Nanobody design against a bacterial DUF3349 domain-containing protein

A proline set in a helix, with aromatic and acidic residues nearby, marks this site on a bacterial DUF3349 domain-containing protein. The binder is a nanobody (VHH), numbered sequentially rather than by an antibody scheme. The structures and binding outcomes here are all computed, with no measured affinities behind them.

Target sequence: MDNQLSPLDKELYRRIDEVLHYLWDPIGVAGMPGARDEYDAYLPQVFSLLKAGAGADEIADCLTEISTQAIGLGNNQERDRQIAELLLEWKAQISEP

Starting binder: QVQLVESGGGSVQPGGSLRLSCVVSGYISSDAYIGWFRQVPGKGLEWVSGINVKFGNTYYADSVKGRFTISQDNAKNTVYLQMNSLKPEDTAMYYCAAYVYDKETEDLYEYWGKGTQVTVSS

Folding the sequences together gives this model.
Amino acid sequence: MDNQLSPLDKELYRRIDEVLHYLWDPIGVAGMPGARDEYDAYLPQVFSLLKAGAGADEIADCLTEISTQAIGLGNNQERDRQIAELLLEWKAQISEP
Amino acid sequence: QVQLVESGGGSVQPGGSLRLSCVVSGYISSDAYIGWFRQVPGKGLEWVSGINVKFGNTYYADSVKGRFTISQDNAKNTVYLQMNSLKPEDTAMYYCAAYVYDKETEDLYEYWGKGTQVTVSS
């Protein structure tokens, strides 16, 4: 294994970044100048779960723990599950030949 | 340069315990996630547990919840995996990995250890 991501993994990382910032966005900072990096600290763990083959429940639980415990917001499990399913659809699309 | 070194693997009987260590040398930013992964021969890589270095939050796969505990000692640059109530299906090569976001390059970097074997046999 090397230190840089393969082209497919870079594409997956980029999609995760976009999904977290524009679609998940539990704080509501999408479109605010200077807030584009608000969720950067969480990209590594979401990426690692997808790479390891985690399912929708595991990914949604991760998103819920981030929003409630790391960020300190209320629970929105329905949104987190929808986002987890979207992330898995992106992984599947990126992995296709 | 960043290196991860696992230790603490070995052979135990079902119901036994082991503690794995992952020592991180070199600099990594706090925008990092350190995880434990395992691989059974002939199968794919399975995520086991992880910790967000910056915030300290811990995460577990359903198959290990209640039996495994991940923790970190930042003074020693070490992440631990305490494995209790081990089962034969926990037999695998265990790897630690770090996923590190670098704000200067705006890239995610991936670092892996060489692995430590855990064998649970009756």
């Amino acid at each position: 294994m090397d230190n840089q991501l393969s082209p497919l993994d870079k594409e997956l990382y980029r999609r995760i970044d976009e999904v977290l910032h524009y679609l998940w966005d539990p704080i509501g900072v999408a479109g605010m100048p200077g807030a584009r990096d608000e969720y950067d600290a969480y990209l590594p763990q979401v990426f690692s779960l997808l790479k390891a083959g985690a399912g929708a429940d595991e990914i949604a639980d991760c998103l819920t723990e981030i929003s409630t415990q790391a960020i300190g917001l209320g629970n929105n499990q329905e949104r987190d599950r929808q986002i987890a399913e979207l992330l898995l659809e992106w992984k599947a699309q990126i992995s296709e030949p | 340069q960043v290196q991860l070194v696992e230790s603490g693997g070995g052979s135990v009987q079902p119901g036994g315990s082991l503690r794995l260590s992952c020592v991180v040398s070199g600099y990594i930013s706090s925008d990092a996630y350190i995880g434990w992964f395992r691989q059974v021969p002939g199968k794919g890589l399975e995520w086991v547990s992880g910790i967000n270095v910056k915030f300290g939050n811990t995460y577990y796969a359903d198959s290990v919840k209640g039996r495994f505990t991940i923790s970190q000692d930042n003074a020693k640059n070490t992440v631990y995996l305490q494995m209790n109530s081990l089962k034969p299906e926990d037999t695998a090569m265990y790897y630690c990995a770090a996923y590190v976001y670098d704000k200067e390059t705006e890239d995610l970097y991936e670092y892996w250890g060489k692995g430590t074997q855990v064998t649970v046999s009756s």

Each step changes the incumbent, the best design so far, and is compared with it.

Step 1. As a result of K54→Y in CDR2, predicted affinity decreases. The lysine only grazes target A41, and the tyrosine variant cannot be placed reliably, so contacts offer no explanation. K54 stays.

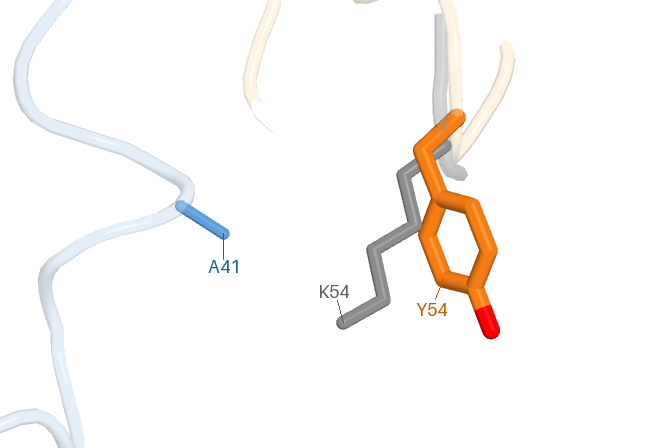
K54→Y beside target A41, with the old side chain gray, the new one orange and target residues blue. Dashes in these pictures mark polar contacts in a single prediction; the text goes by what most predictions agree on, which may be fewer bonds.

Step 2. For D31→Y in CDR1 with Y101→L in CDR3, the predicted effect on binding is strongly favorable. Y31 rests against target D40 and A41, plausibly a better neighbor for that acid than aspartate. L101 still meets target Y13 and D40, without the tyrosine's hydrogen bond to D40. Binder N52 and Y59 also lose hydrogen bonds to target Q45. Both changes enter the incumbent.

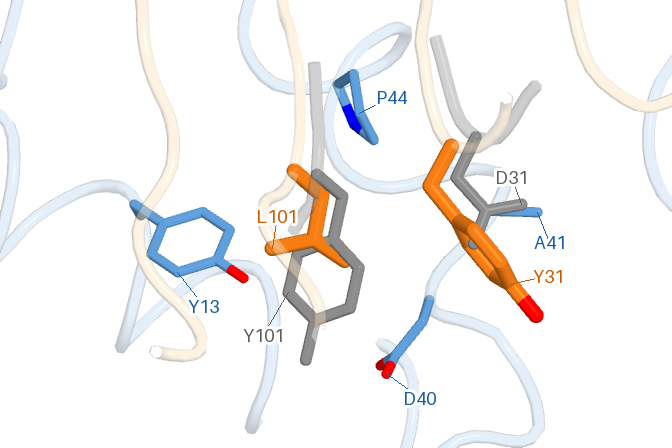
D31→Y and Y101→L with target Y13, D40, A41 and P44.

Step 3. Following N52→D in CDR2 and L108→N in CDR3, the binder is predicted to bind far more weakly. D52 loses the asparagine's hydrogen bond to the backbone of target A41. N108 pairs with the backbone of target L5 but leaves the nonpolar P44 and F47. Either loss could matter, and neither change is kept.

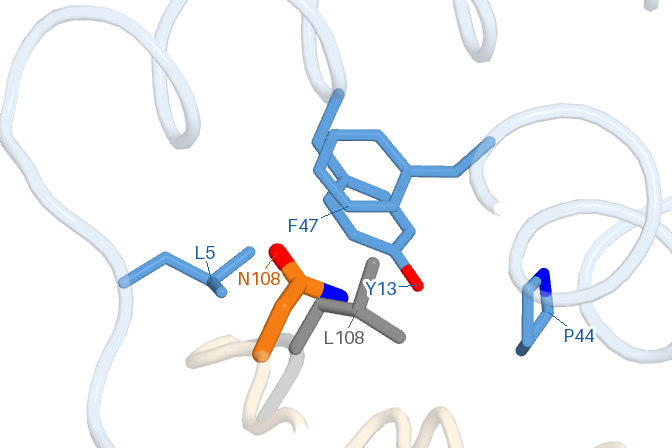
L108→N with target L5, Y13, P44 and F47.

Step 4. The modeled complex suggests that Y99→W in CDR3 loosens binding. Both rings lie against target P44, F47 and S48, so the contacts do not explain the drop. Y99 remains.

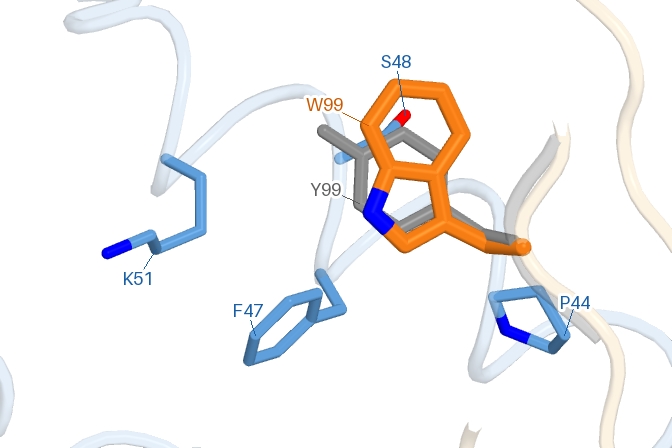
Y99→W with target P44, F47, S48 and K51.

Step 5. As a result of Y99→H and L108→F, predicted affinity roughly holds. H99 keeps the tyrosine's partners and adds a hydrogen bond to target S48, while F108 extends the leucine's reach to target L43. Each change may be neutral, or they may offset each other. The incumbent stands.

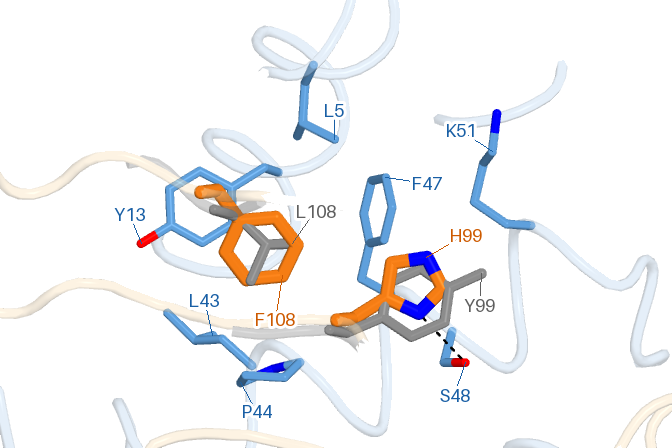
Y99→H and L108→F with target Y13, L43, P44, F47 and S48.

Step 6. For Y33→F in CDR1, the predicted effect is favorable. The ring stays against target P44 and Q45 but no longer touches S48. Removing the hydroxyl may spare the cost of burying a polar group with no good partner. F33 is carried forward.

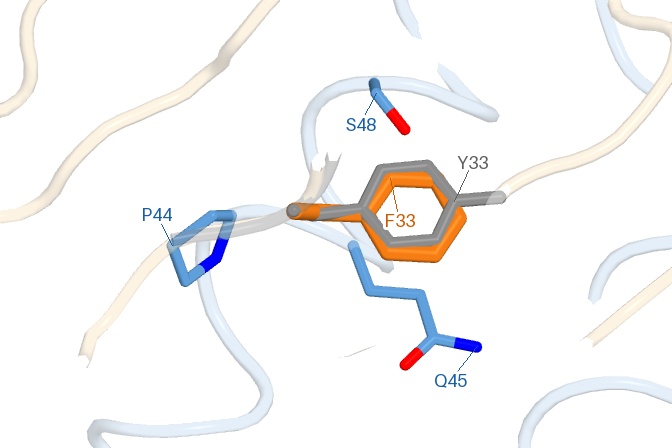
Y33→F with target P44, Q45 and S48.

Step 7. Following Y31→N and Y99→D, predicted binding is far weaker. No dependable pose emerges. The tyrosines cover target D40 and A41, and P44, F47 and S48, respectively, and small polar side chains probably cannot replace that surface. Both tyrosines stay.

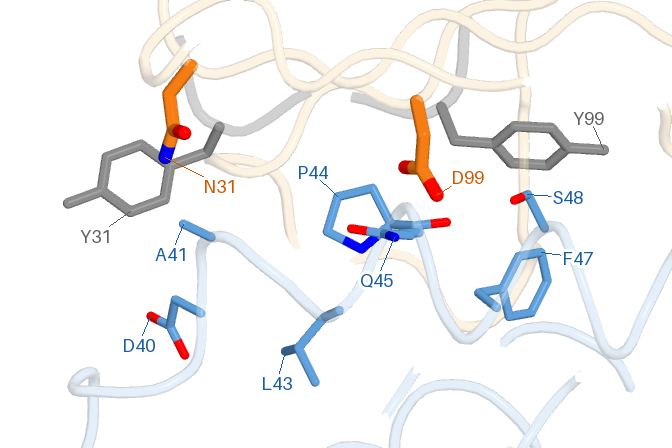
Y31→N and Y99→D laid onto the incumbent's pose, with target D40, A41, P44, F47 and S48.

Step 8. The model suggests that F33→W loosens binding. Tryptophan retains target P44 and Q45 and even adds a hydrogen bond to S48. Since tyrosine also trails phenylalanine, this spot seems to suit a compact, wholly nonpolar ring. F33 stays.

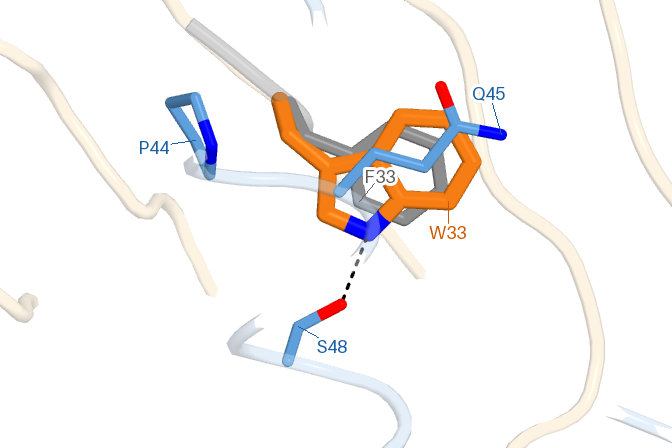
F33→W with target P44, Q45 and S48.

Step 9. As a result of F55→R and Y59→D in CDR2, predicted affinity decreases. R55 hydrogen-bonds to target Y42 but gives up the phenylalanine's contact with A41. D59 loses the tyrosine's packing against target Q45, E65 and I66, and a salt bridge from binder K65 to target E65 disappears. Lost ring surface and added negative charge near an acid are plausible causes. Neither change is adopted.

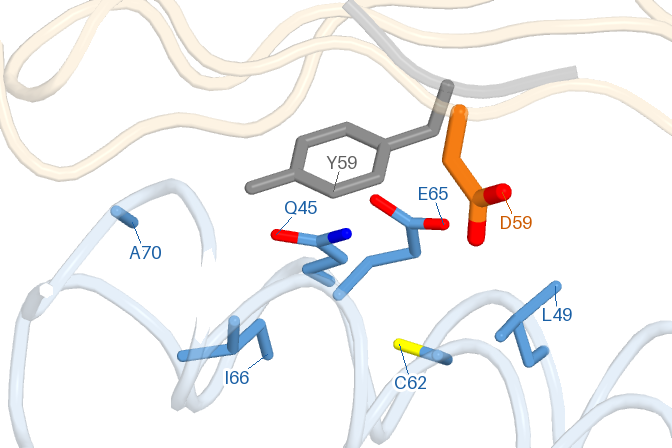
Y59→D with target Q45, L49, C62, E65 and I66.

Step 10. For T105→E with L108→V in CDR3, the predicted effect is favorable. Threonine has no steady partner, whereas E105 makes a backbone hydrogen bond with target K10, whose charge also suits glutamate. V108 releases target L5 but keeps Y13, P44 and F47, and binder L101 now reaches target L43. Both changes join the incumbent.

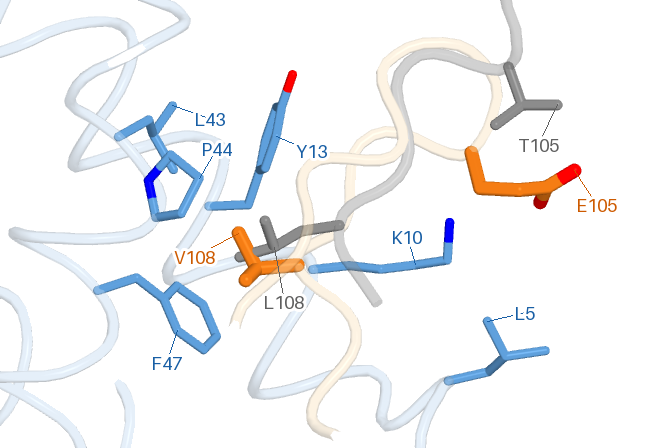
T105→E and L108→V with target L5, K10, Y13, P44 and F47.

Step 11. Following N57→T in CDR2 and Y109→M in CDR3, the binder is predicted to bind more strongly. T57 touches target A70 just as asparagine does, while M109 drops the tyrosine's contact with target L5 and finds no steady replacement. These contacts do not account for the gain. Both changes are carried forward.

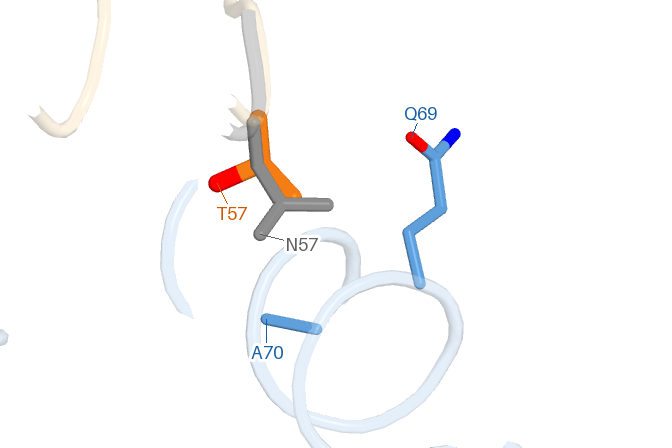
N57→T with target Q69 and A70.

Step 12. The model suggests that Y31→H with L101→F greatly loosens binding. In the incumbent, Y31 covers target D40 and A41, and L101 nestles among target Y13, D40, L43 and P44. The variant's placement is too uncertain to show which fit fails. It is set aside.

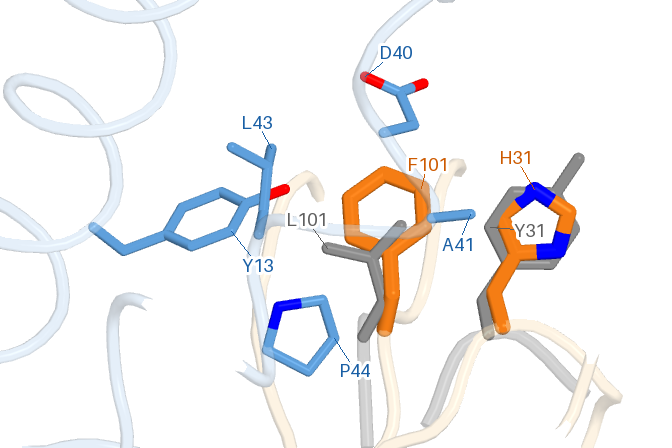
Y31→H and L101→F with target Y13, D40, A41, L43 and P44.

Step 13. As a result of Y99→L and E105→T, predicted affinity falls sharply. L99 keeps target P44 and F47 but loses S48. T105 forfeits the glutamate's backbone hydrogen bond and salt bridge with target K10. Binder L101 also leaves target Y13, L43 and P44, which suggests a wider shift of CDR3. The incumbent stands.

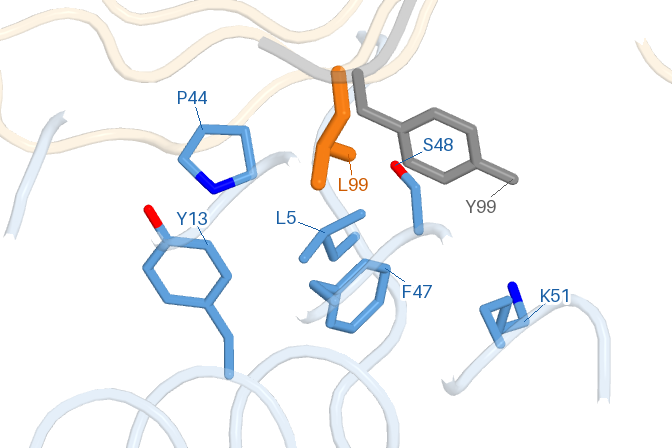
Y99→L with target P44, F47, S48 and K51.

Step 14. For V108→L, the predicted effect is strongly unfavorable. Leucine regains target L5 while keeping Y13, P44 and F47, but binder L101 loses target L43 and P44. This lone reversal supports valine's part in step 10: the shorter side chain probably lets L101 settle in. V108 stays.

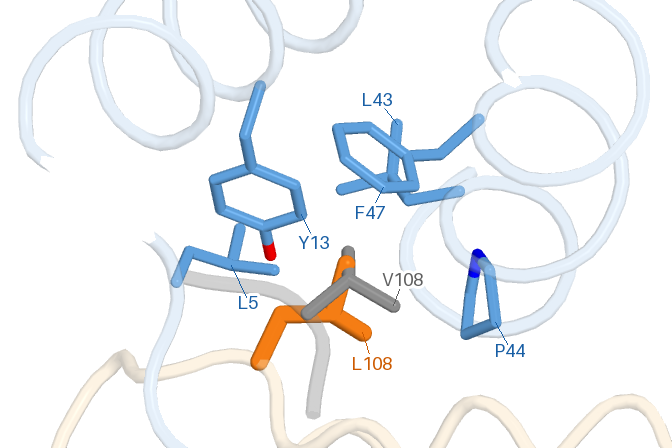
V108→L with target L5, Y13, L43, P44 and F47.

Step 15. Following T57→K and L101→V, predicted binding is far weaker. K57 still touches target A70, though binder Y59 loses target I66. V101 keeps only target P44, leaving Y13, D40 and L43. Valine may be too short here, but the lysine could share the blame. Neither is kept.

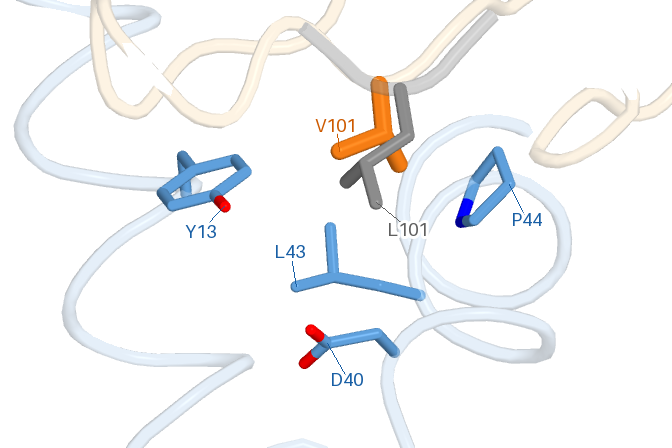
L101→V with target Y13, D40, L43 and P44.

Step 16. The model suggests that N52→H with D102→E in CDR3 greatly loosens binding. H52 loses the hydrogen bond to the backbone of target A41, and E102 gives up the aspartate's faint contact with target Y13. The salt bridge from binder E105 to target K10 also goes. The A41 bond may matter, as in step 3, though neither step isolates it. The incumbent is unchanged.

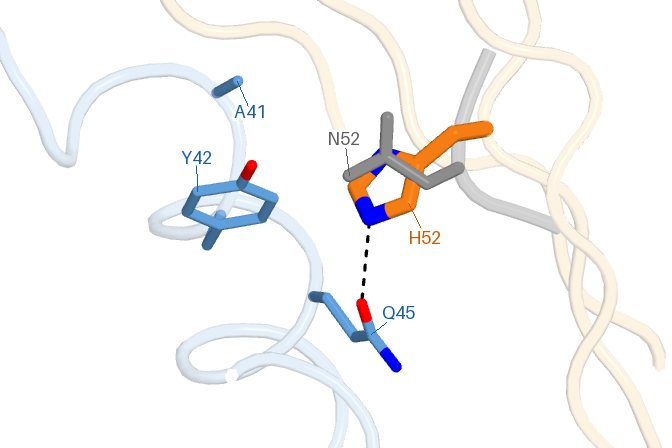
N52→H with target A41, Y42 and Q45.

Step 17. As a result of L101→Y, predicted affinity falls sharply. Tyrosine touches target Y13, D40 and P44 but misses L43. Binder K54, K103 and E105 also lose contacts with target A41, D40 and K10, respectively. The ring probably fits poorly enough to displace its neighbors, which supports leucine's part in step 2. L101 stays.

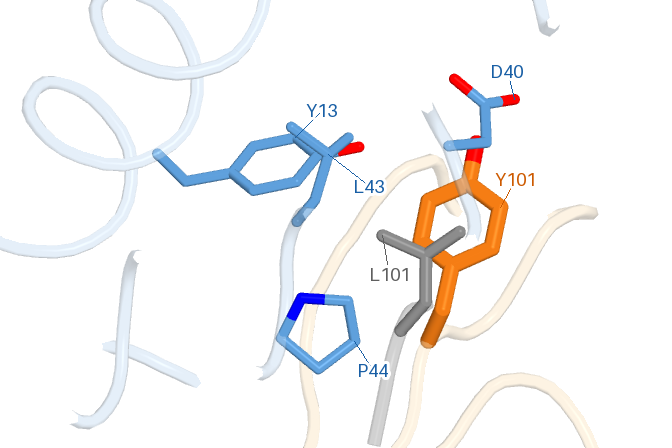
L101→Y with target Y13, D40, L43 and P44.

The best design overall comes from step 11 and carries D31→Y, Y33→F, N57→T, Y101→L, T105→E, L108→V and Y109→M. Its modeled interface is confident, and it is predicted to bind far better than the starting binder.

Final binder: QVQLVESGGGSVQPGGSLRLSCVVSGYISSYAFIGWFRQVPGKGLEWVSGINVKFGTTYYADSVKGRFTISQDNAKNTVYLQMNSLKPEDTAMYYCAAYVLDKEEEDVMEYWGKGTQVTVSS

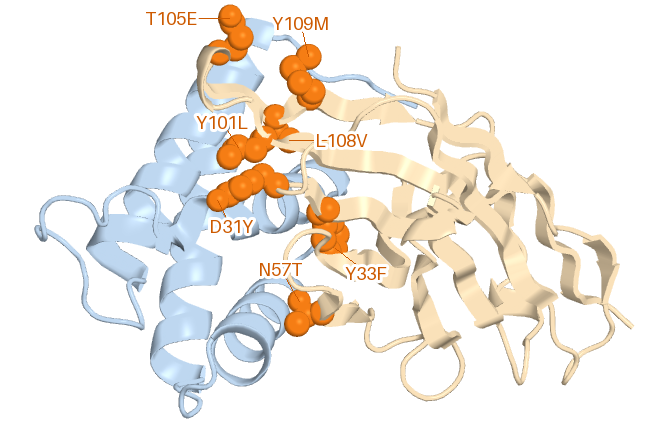
The final complex, with the target pale blue, the binder pale orange and side chains that differ from the start as orange spheres.

The predictions favor a closely fitted nonpolar cover over target P44 and its neighbors Y13, L43 and F47. On the binder, that means phenylalanine at 33, leucine at 101 and valine at 108, each supported by single changes. Position 99 suits a single aromatic ring: tyrosine is retained, and histidine may be tolerated.

Around this core, the evidence comes mostly from paired changes. It favors binder Y31 against target D40 and A41, N52 bonding to the A41 backbone, rings at 55 and 59 along target Y42, Q45 and I66, and E105 facing target K10. The predictions argue against tryptophan at binder 33 or 99, tyrosine at 54 or 101, and trading interface rings for charged side chains. An added hydrogen bond or contact is not enough reason to keep a change, especially if it unseats L101.